Editing an antibody Fv against a phage virion structural protein

The target, a virion structural protein from unclassified Caudoviricetes (possibly one domain of it): MSLAGAILISTTIVSGIYAGGSSETTTKMESIDSCWKAVGAIQDTTAANGTKVKVVRTQAGVVLEYEFDNKNIRREMSCVSM

The starting Fv: VH: QVQLQESGPGLVAPSQSLSITCTVSGFSLTSVFINWVRQPPGKGLEWLGMIQAPGYTFYNSALKSRLSISKDNSKSQVFLKMNSLHTDDTARYYCARIDKYFIDYWGQGTTVTVSS VL: DIVLTQSPASLSASVGETVTITCRASGNIGSNLAWYQQKQGKSPQLLVYYADDLEDGVPSRFSGSGSGTQYSLKINSLQPDDFGSYYCQHDNITTATFGGGTKLEIK

Predicted complex (target, then binder):
């Protein structure tokens, strides 16, 4: 059981045939374990309607790549111990 | 050249602990995930757990209380420990690499027999 | 937790036939599914990732398909070297699971 909290850092990058953009969110999590489980849950939720979700592992974390509303979405997620 | 090679004890008595070392070459453990998978004789593949590139570990929930995975990046080694062995733990044990997407390289595996 | 159910559990076929193996997920997995081949006495090898992407060096007679909860591996014009066991796999970052496997035997 972790005694330290964690931060989920999520950067969403939108691109396509129209102008793209990016945003970043941070979410406080109870632990590093709960943070990575939340990343998994986001993958599952993103896939819930049958959306094809590509999952790329990186040194820093995980990237989800998928299409929504004729846009390409890249969601980069990482967990950092507090 | 990417290689993974498991080294384990071969024969172990019930109630004892199992330790297997996966030695890798051709890549850095800091950039990949390593999975442990086992296969009982004549049966299917069972995922045991993983260690992520930054060192976080996750386990098969049914086995979590008995498993520990760790690594030494500088020695290019990943370690699997399993406590409280039963004869049902007899299997071929594999370490396997995920570079980006899915397991792209497997070790040859090492057979562990749990018997009196 | 996702459970993968493969069918059939075993299959006999002749060289030159076309076979299809299926994998059903207990929930939507977004094509985050791989297929592995394991020849007798050997380690598994990746064939297909993301449901329908062929790994480099895999013959084009192998193809994957499916989406949501239903996935298939098709092997056209079976060769002697294709006999063995096939496994599907899903991974959601913190857990992974394999299907029960399909043993493909020469008739």
């Amino acid at each position: 059981m972790s005694l330290a909290g964690a931060i989920l850092i999520s950067t969403t990058i939108v691109s396509g045939i129209y102008a793209g953009g990016s945003s970043e969110t941070t979410t406080k999590m109870e632990s590093i374990d709960s943070c990575w489980k939340a990343v998994g849950a986001i993958q599952d939720t993103t896939a819930a309607n049958g959306t094809k979700v590509k999952v790329v592992r990186t040194q820093a974390g995980v990237v989800l790549e998928y299409e929504f509303d004729n846009k390409n979405i890249r969601r980069e997620m990482s967990c950092v111990s507090m | 050249q990417v290689q993974l090679q498991e080294s384990g004890p071969g024969l172990v008595a019930p109630s004892q602990s199992l330790s297997i070392t996966c030695t890798v070459s051709g890549f850095s453990l800091t950039s990949v995930f390593i999975n442990w998978v086992r296969q009982p004789p004549g049966k299917g593949l069972e995922w045991l757990g993983m260690i992520q590139a930054p060192g976080y570990t996750f386990y098969n929930s049914a086995l979590k209380s008995r498993l520990s995975i760790s690594k030494d990046n500088s020695k290019s080694q990943v370690f699997l420990k399993m406590n409280s062995l039963h004869t049902d733990d007899t299997a071929r044990y594999y370490c396997a690499r995920i570079d980006k997407y899915f397991i792209d390289y497997w070790g040859q595996g090492t057979t562990v027999t749990v018997s009196s | 937790d996702i459970v993968l159910t493969q069918s059939p559990a075993s299959l006999s076929a002749s060289v030159g036939e076309t076979v299809t193996i299926t994998c059903r997920a207990s929930g939507n997995i977004g094509s985050n599914l791989a297929w592995y081949q394991q020849k007798q006495g050997k380690s598994p090898q990746l064939l297909v990732y993301y449901a329908d992407d062929l790994e480099d060096g895999v013959p084009s007679r192998f193809s994957g398909s499916g989406s949501g909860t239903q996935y298939s591996l098709k092997i056209n014009s079976l060769q002697p070297d294709d006999f063995g066991s096939y496994y599907c796999q899903h991974d959601n970052i913190t857990t992974a699971t394999f299907g029960g496997g399909t043993k493909l035997e020469i008739k």

Numbering is sequential along each chain and follows no antibody scheme. Binder residues carry VH or VL, and residues without a chain label belong to the target.

The starting Fv spans a helical face bearing W36, Q43 and D44, a strand running from K54 to R57, and the flanking loops that hold K52 and Q59. Every structure and effect described here is computed, and no binding has been measured. Each variant is compared with the parent, the best design up to that point.

Variant 1 is VL Y50F + VL I93D. VL Y50, in CDR-L2, lies against K54 and hydrogen bonds to the V55 backbone, while VL I93, in CDR-L3, touches V62. Predicted affinity decreases, and the parent stays. The phenylalanine contacts K54 and V55 but has no hydroxyl for the hydrogen bond. The aspartate keeps V62 and forms a salt bridge with R57. The missing bond or the cost of placing a charge beside a valine may outweigh that bridge.

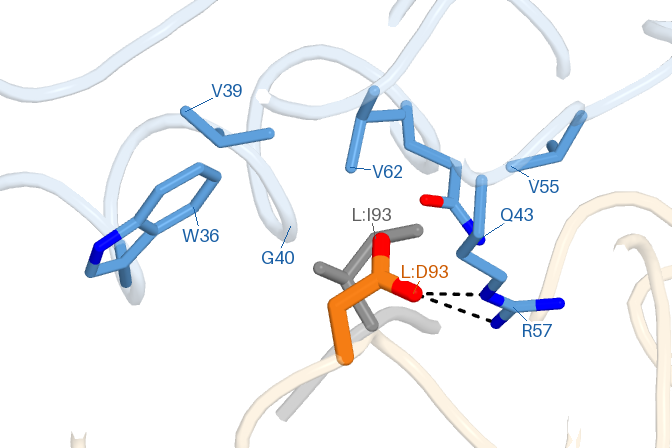
VL I93D, with the old side chain in gray, the new one in orange and target residues, including R57 and V62, in blue. Dashes in these pictures mark polar contacts in a single prediction; the text counts only contacts that most of the models share.

Variant 2 is VH S31K, at a CDR-H1 serine that rests against Q59. Predicted affinity is essentially unchanged, and the edit is not kept. The lysine only grazes Q59, so its length and charge appear to find no use here.

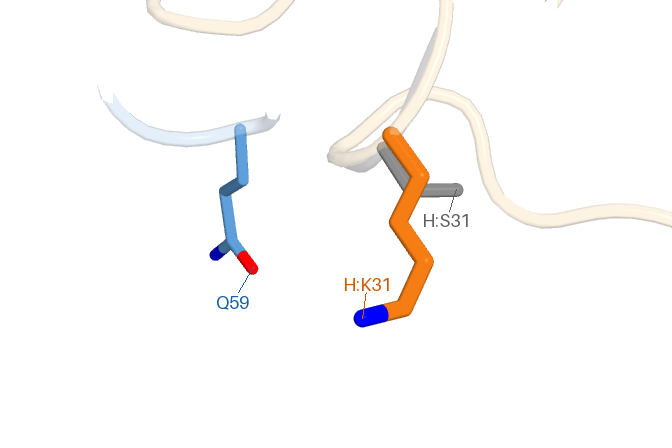
VH S31K beside target Q59.

Variant 3 is VH A53S + VL D52T. VH A53, in CDR-H2, brushes T58 and Q59, and VL D52, in CDR-L2, forms a salt bridge with K52. Predicted affinity holds level, and neither edit is retained. The serine just reaches Q59, and the threonine has only faint contact with K52. That salt bridge may be worth little, as is common when water competes for the charges.

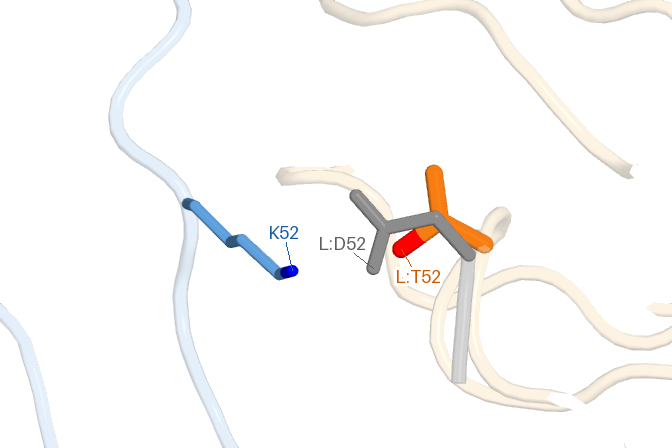
VL D52T beside target K52.

Variant 4, VH Y56D, replaces a CDR-H2 tyrosine lying on the helix residues I32 and W36. There is no clear change in predicted affinity, so the tyrosine stays. The aspartate touches both residues and adds a hydrogen bond to W36, which may offset the loss of the ring's surface.

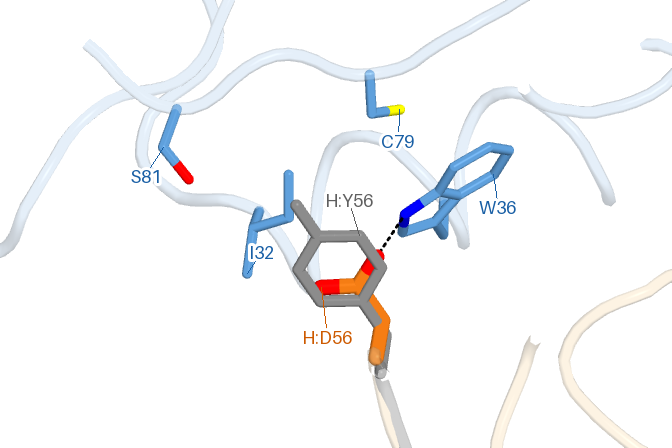
VH Y56D with target I32, W36, C79 and S81.

Variant 5 is VL G30S + VL I93F. VL G30, in CDR-L1, makes a backbone-to-backbone hydrogen bond with V53, and VL I93 contacts V62. The pair decreases predicted affinity and is dropped. The phenylalanine spreads over V39, G40, V55, R57 and V62. The serine bonds to D44 instead of V53, and VL N28 loses its bond to the A48 backbone. Disturbing CDR-L1 could cost more than the extra packing returns, though the ring may also be too bulky.

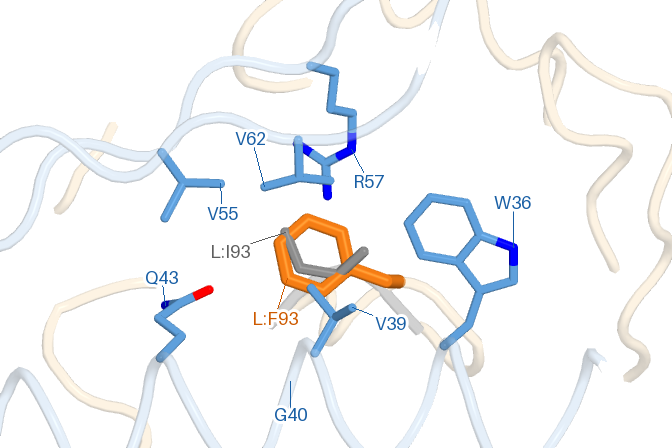
VL I93F among target V39, G40, V55, R57 and V62.

Variant 6 is VH I98V + VL I93P. VH I98, in CDR-H3, sits against R57, and VL I93 against V62. Predicted affinity stays about the same, and the parent stands. The valine still reaches R57. The proline meets W36, V39, G40 and V62, while neighboring VL N92 loses its hydrogen bond to D44. Compact nonpolar residues seem to be tolerated at both positions.

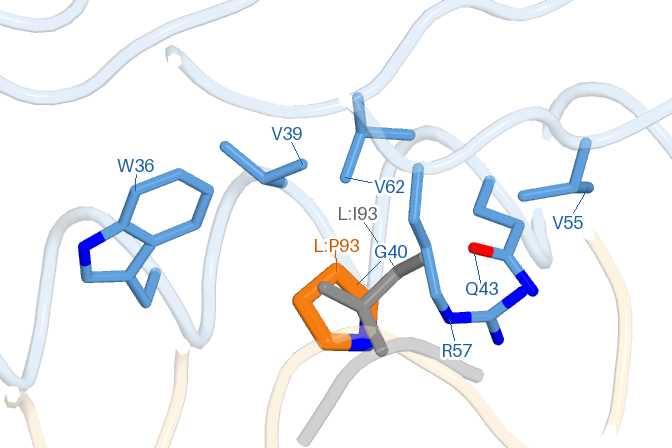
VL I93P among target W36, V39, G40 and V62.

Variant 7 is VH I98Y + VL N92L, changing the isoleucine on R57 and the CDR-L3 asparagine bonded to D44. Predicted affinity decreases, and both edits are discarded. The tyrosine remains on R57. The leucine leans on Q43 but cannot replace the side-chain hydrogen bond, and VL D91 loses its backbone bond to Q43. Either poorer polar contact with the helix or crowding near R57 could be responsible.

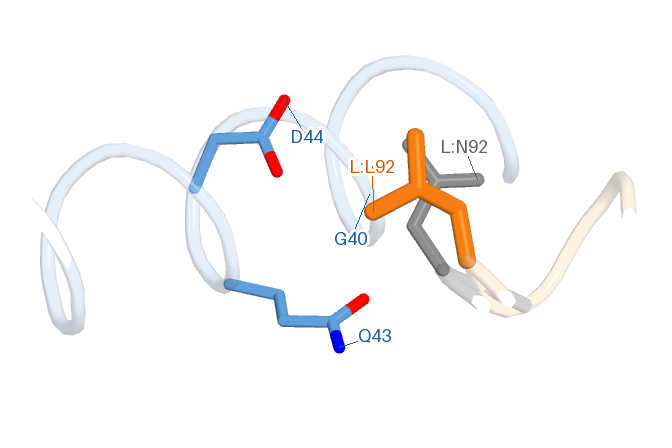
VL N92L with target G40, Q43 and D44.

Variant 8 is VH Q52I, at a CDR-H2 glutamine that only skims W36. Predicted affinity increases, and this variant becomes the parent. The isoleucine settles against W36, and adjacent VH A53 now rests on Q59. A branched hydrocarbon probably suits the broad indole ring better than a flexible polar amide does.

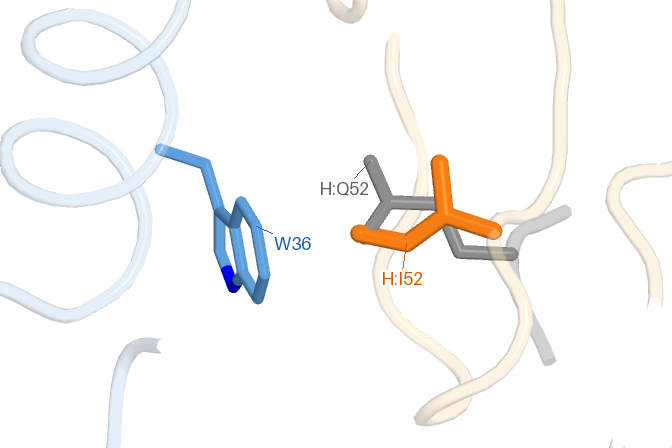
VH Q52I beside target W36.

Variant 9 is VH S31N + VL D91T. In this parent VH S31 hardly reaches Q59. VL D91, in CDR-L3, has a salt bridge with R57 and a backbone hydrogen bond to Q43. The result is a decrease in predicted affinity, and the parent is kept. The asparagine is as marginal as the serine was. The threonine holds the Q43 bond but offers R57 only a neutral hydrogen bond. Since VH S31 tolerates lysine, the lost charge pair is the likelier cause.

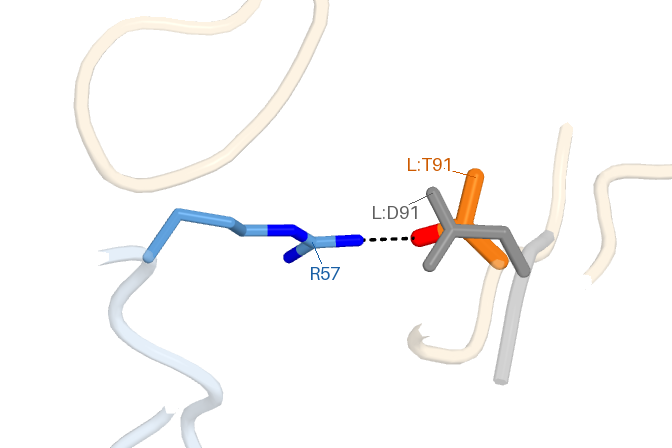
VL D91T beside target R57.

Variant 10, VH A53G + VH I98V, trims the alanine on Q59 and the isoleucine on R57. Predicted affinity decreases, so neither edit goes forward. The valine keeps its contact, whereas the glycine nearly loses Q59. VH I98V also appears in the neutral variant 6, which points tentatively to the glycine, through its missing methyl group or a looser loop.

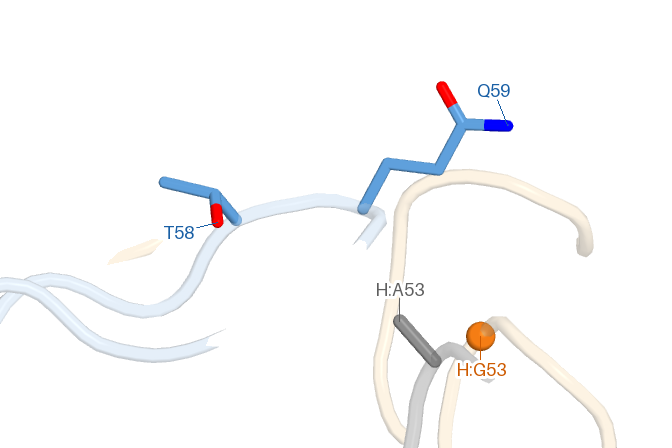
VH A53G with target T58 and Q59.

Variant 11 is VH P54I + VL G30A. VH P54, in CDR-H2, lightly touches W36, Q59 and A60, and VL G30 pairs with the V53 backbone. Predicted affinity decreases sharply, and the pair is dropped. The isoleucine contacts A60, while the alanine meets A47 and gives up the V53 bond. The hydrogen bonds from VL D91 to Q43 and VL N92 to D44 also disappear. Serine and alanine at VL 30 both go with loss of the V53 bond, suggesting a need for glycine, although removing the rigid proline may contribute too.

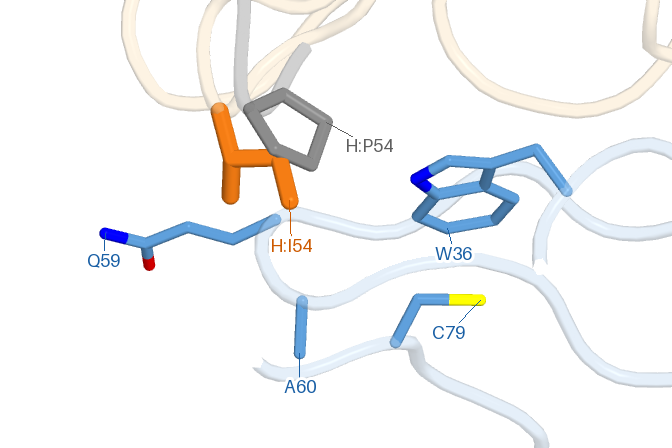
VH P54I with target W36, Q59, A60 and C79.

Variant 12 is VL S31G + VL D91E. VL S31, in CDR-L1, lies against K52, and VL D91 bonds to R57 and Q43. These edits decrease predicted affinity and are set aside. The glycine makes no stable contact. The glutamate preserves the R57 salt bridge but loses the backbone bond to Q43. Side-chain length may matter as well as charge at VL 91, though the missing K52 contact could also explain the result.

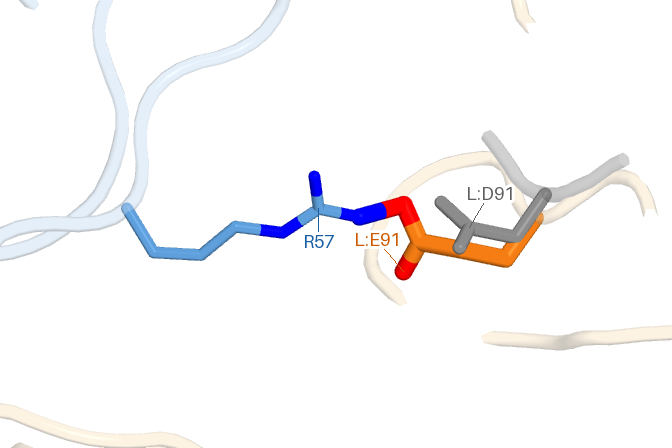
VL D91E beside target R57.

Variant 13 is VH K100F. This CDR-H3 lysine touches V56, and its backbone hydrogen bonds to that of R57. Predicted affinity decreases, leaving the parent in place. The phenylalanine still touches V56, but the bond is gone. A bulky ring may keep the loop from lying close along the strand.

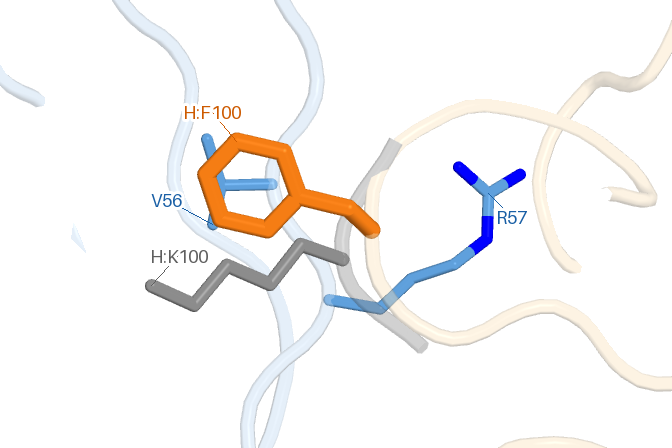
VH K100F with target V56 and R57.

Variant 14 is VH K100G + VL S31Y, replacing the same lysine at V56 and R57 and the serine on K52. Predicted affinity increases, and both edits pass into the parent. The glycine gives up V56 but still bonds to R57 through its own backbone, and the tyrosine covers T51 and K52. VL I93 gains G40 and Q43, while hydrogen bonds from VH Y101, VL N28 and VL N92 are lost. Glycine may let CDR-H3 fit where phenylalanine does not, and tyrosine offers the K52 side chain a broad surface. Their separate shares are unknown.

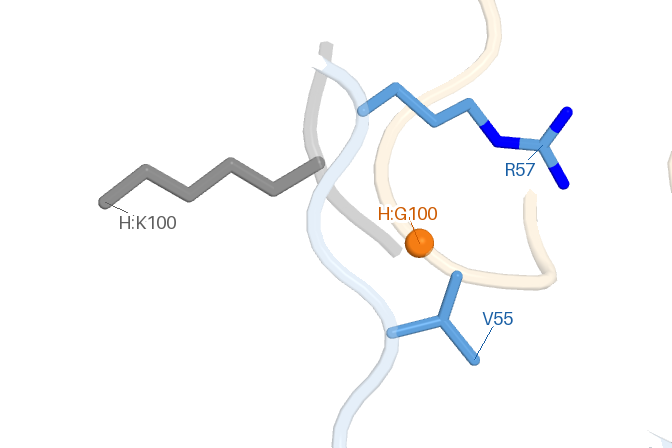
VH K100G with target V55 and R57, the old binder overlaid on the new pose.

Variant 15 is VH F33W + VL T94F. VH F33, in CDR-H1, contacts R57 and V62, and VL T94, in CDR-L3, contacts W36 and K37. With an increase in predicted affinity, this variant takes over as parent. The tryptophan keeps the old contacts, adds G61 and hydrogen bonds to the T58 backbone. The phenylalanine lies on W36 and V39. Nearby, VH G100 pairs with the R57 backbone and VH Y101 gains K54 and V56. The indole's hydrogen bond donor and better nonpolar cover of the helix plausibly both help, but neither edit is tested alone.

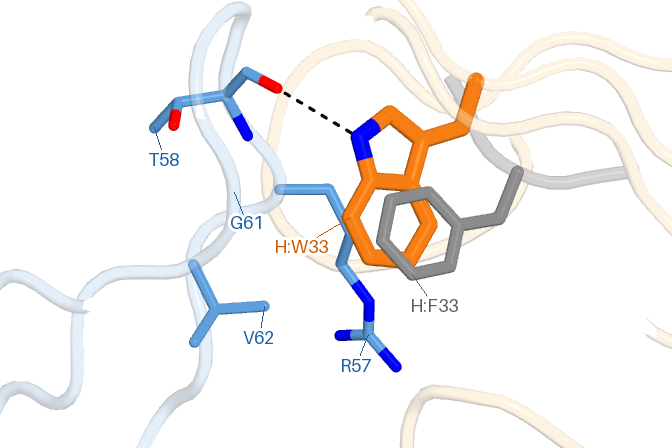
VH F33W with target R57, T58, G61 and V62.

Variant 16 is VH Y101W + VL D91L. VH Y101, in CDR-H3, runs along K54, V55 and V56, hydrogen bonds to E65, and bonds to R57 through its backbone. VL D91 supplies the salt bridge to R57. The decrease in predicted affinity is large, and the parent stays. The tryptophan retains only V56 and the R57 bond. The leucine touches R57 without balancing its charge, and VL Y50 loses a hydrogen bond to that arginine. Stripping polar partners from R57 probably compounds the poorer fit along the strand.

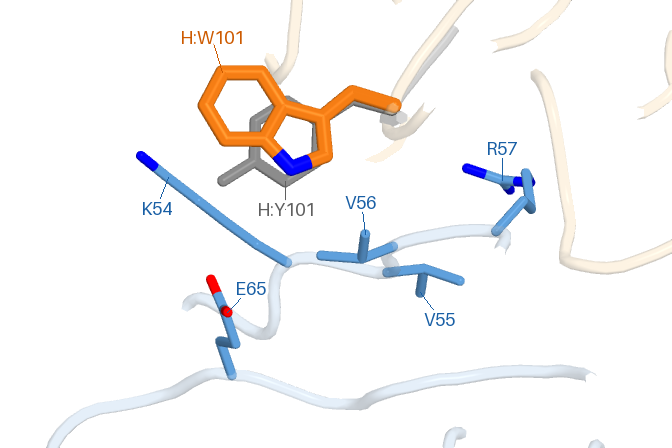
VH Y101W with target K54, V55, V56, R57 and E65.

The best design is variant 15, carrying VH F33W + VH Q52I + VH K100G + VL S31Y + VL T94F. Its predicted affinity is far higher than that of the start, and its interface is modelled with confidence.

Its sequence: VH: QVQLQESGPGLVAPSQSLSITCTVSGFSLTSVWINWVRQPPGKGLEWLGMIIAPGYTFYNSALKSRLSISKDNSKSQVFLKMNSLHTDDTARYYCARIDGYFIDYWGQGTTVTVSS VL: DIVLTQSPASLSASVGETVTITCRASGNIGYNLAWYQQKQGKSPQLLVYYADDLEDGVPSRFSGSGSGTQYSLKINSLQPDDFGSYYCQHDNIFTATFGGGTKLEIK

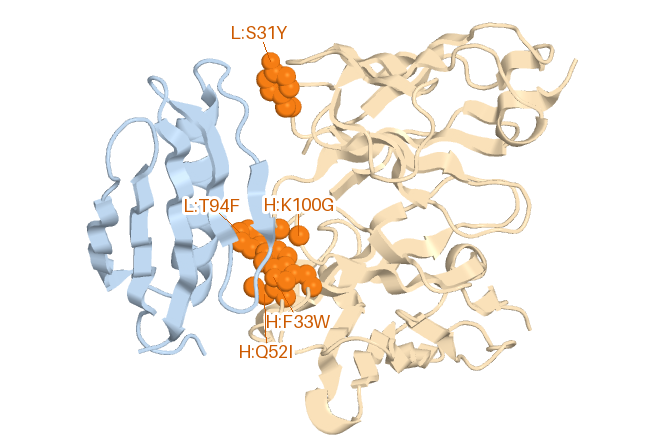
The whole final complex, with the target in pale blue, the binder in pale orange and side chains that differ from the start as orange spheres.

The predictions favor a binder that surrounds R57 with both packing and polar partners. VH W33 and VH I98 lie against it, VH G100 pairs with its backbone, VL Y50 hydrogen bonds to it, and VL D91 supplies a short acidic side chain. At W36 they favor nonpolar cover, most clearly isoleucine at VH 52, alongside the rings of VH Y56, VH F58 and VL F94. Tyrosines at VH 101, VL 50 and VL 31 line the stretch from K52 to V56, and a compact nonpolar residue suits VL 93.

The predictions disfavor phenylalanine at VH 100. Less certainly, because the edits come in pairs, they disfavor replacing VL D91, adding a side chain at VL G30, or trimming VH A53 to glycine. The edits tried at VH 31, VH 56 and VL 52 make little difference. Added contact alone does not ensure higher predicted affinity: the favored designs add packing while keeping the R57 salt bridge and a backbone hydrogen bond from VH 100.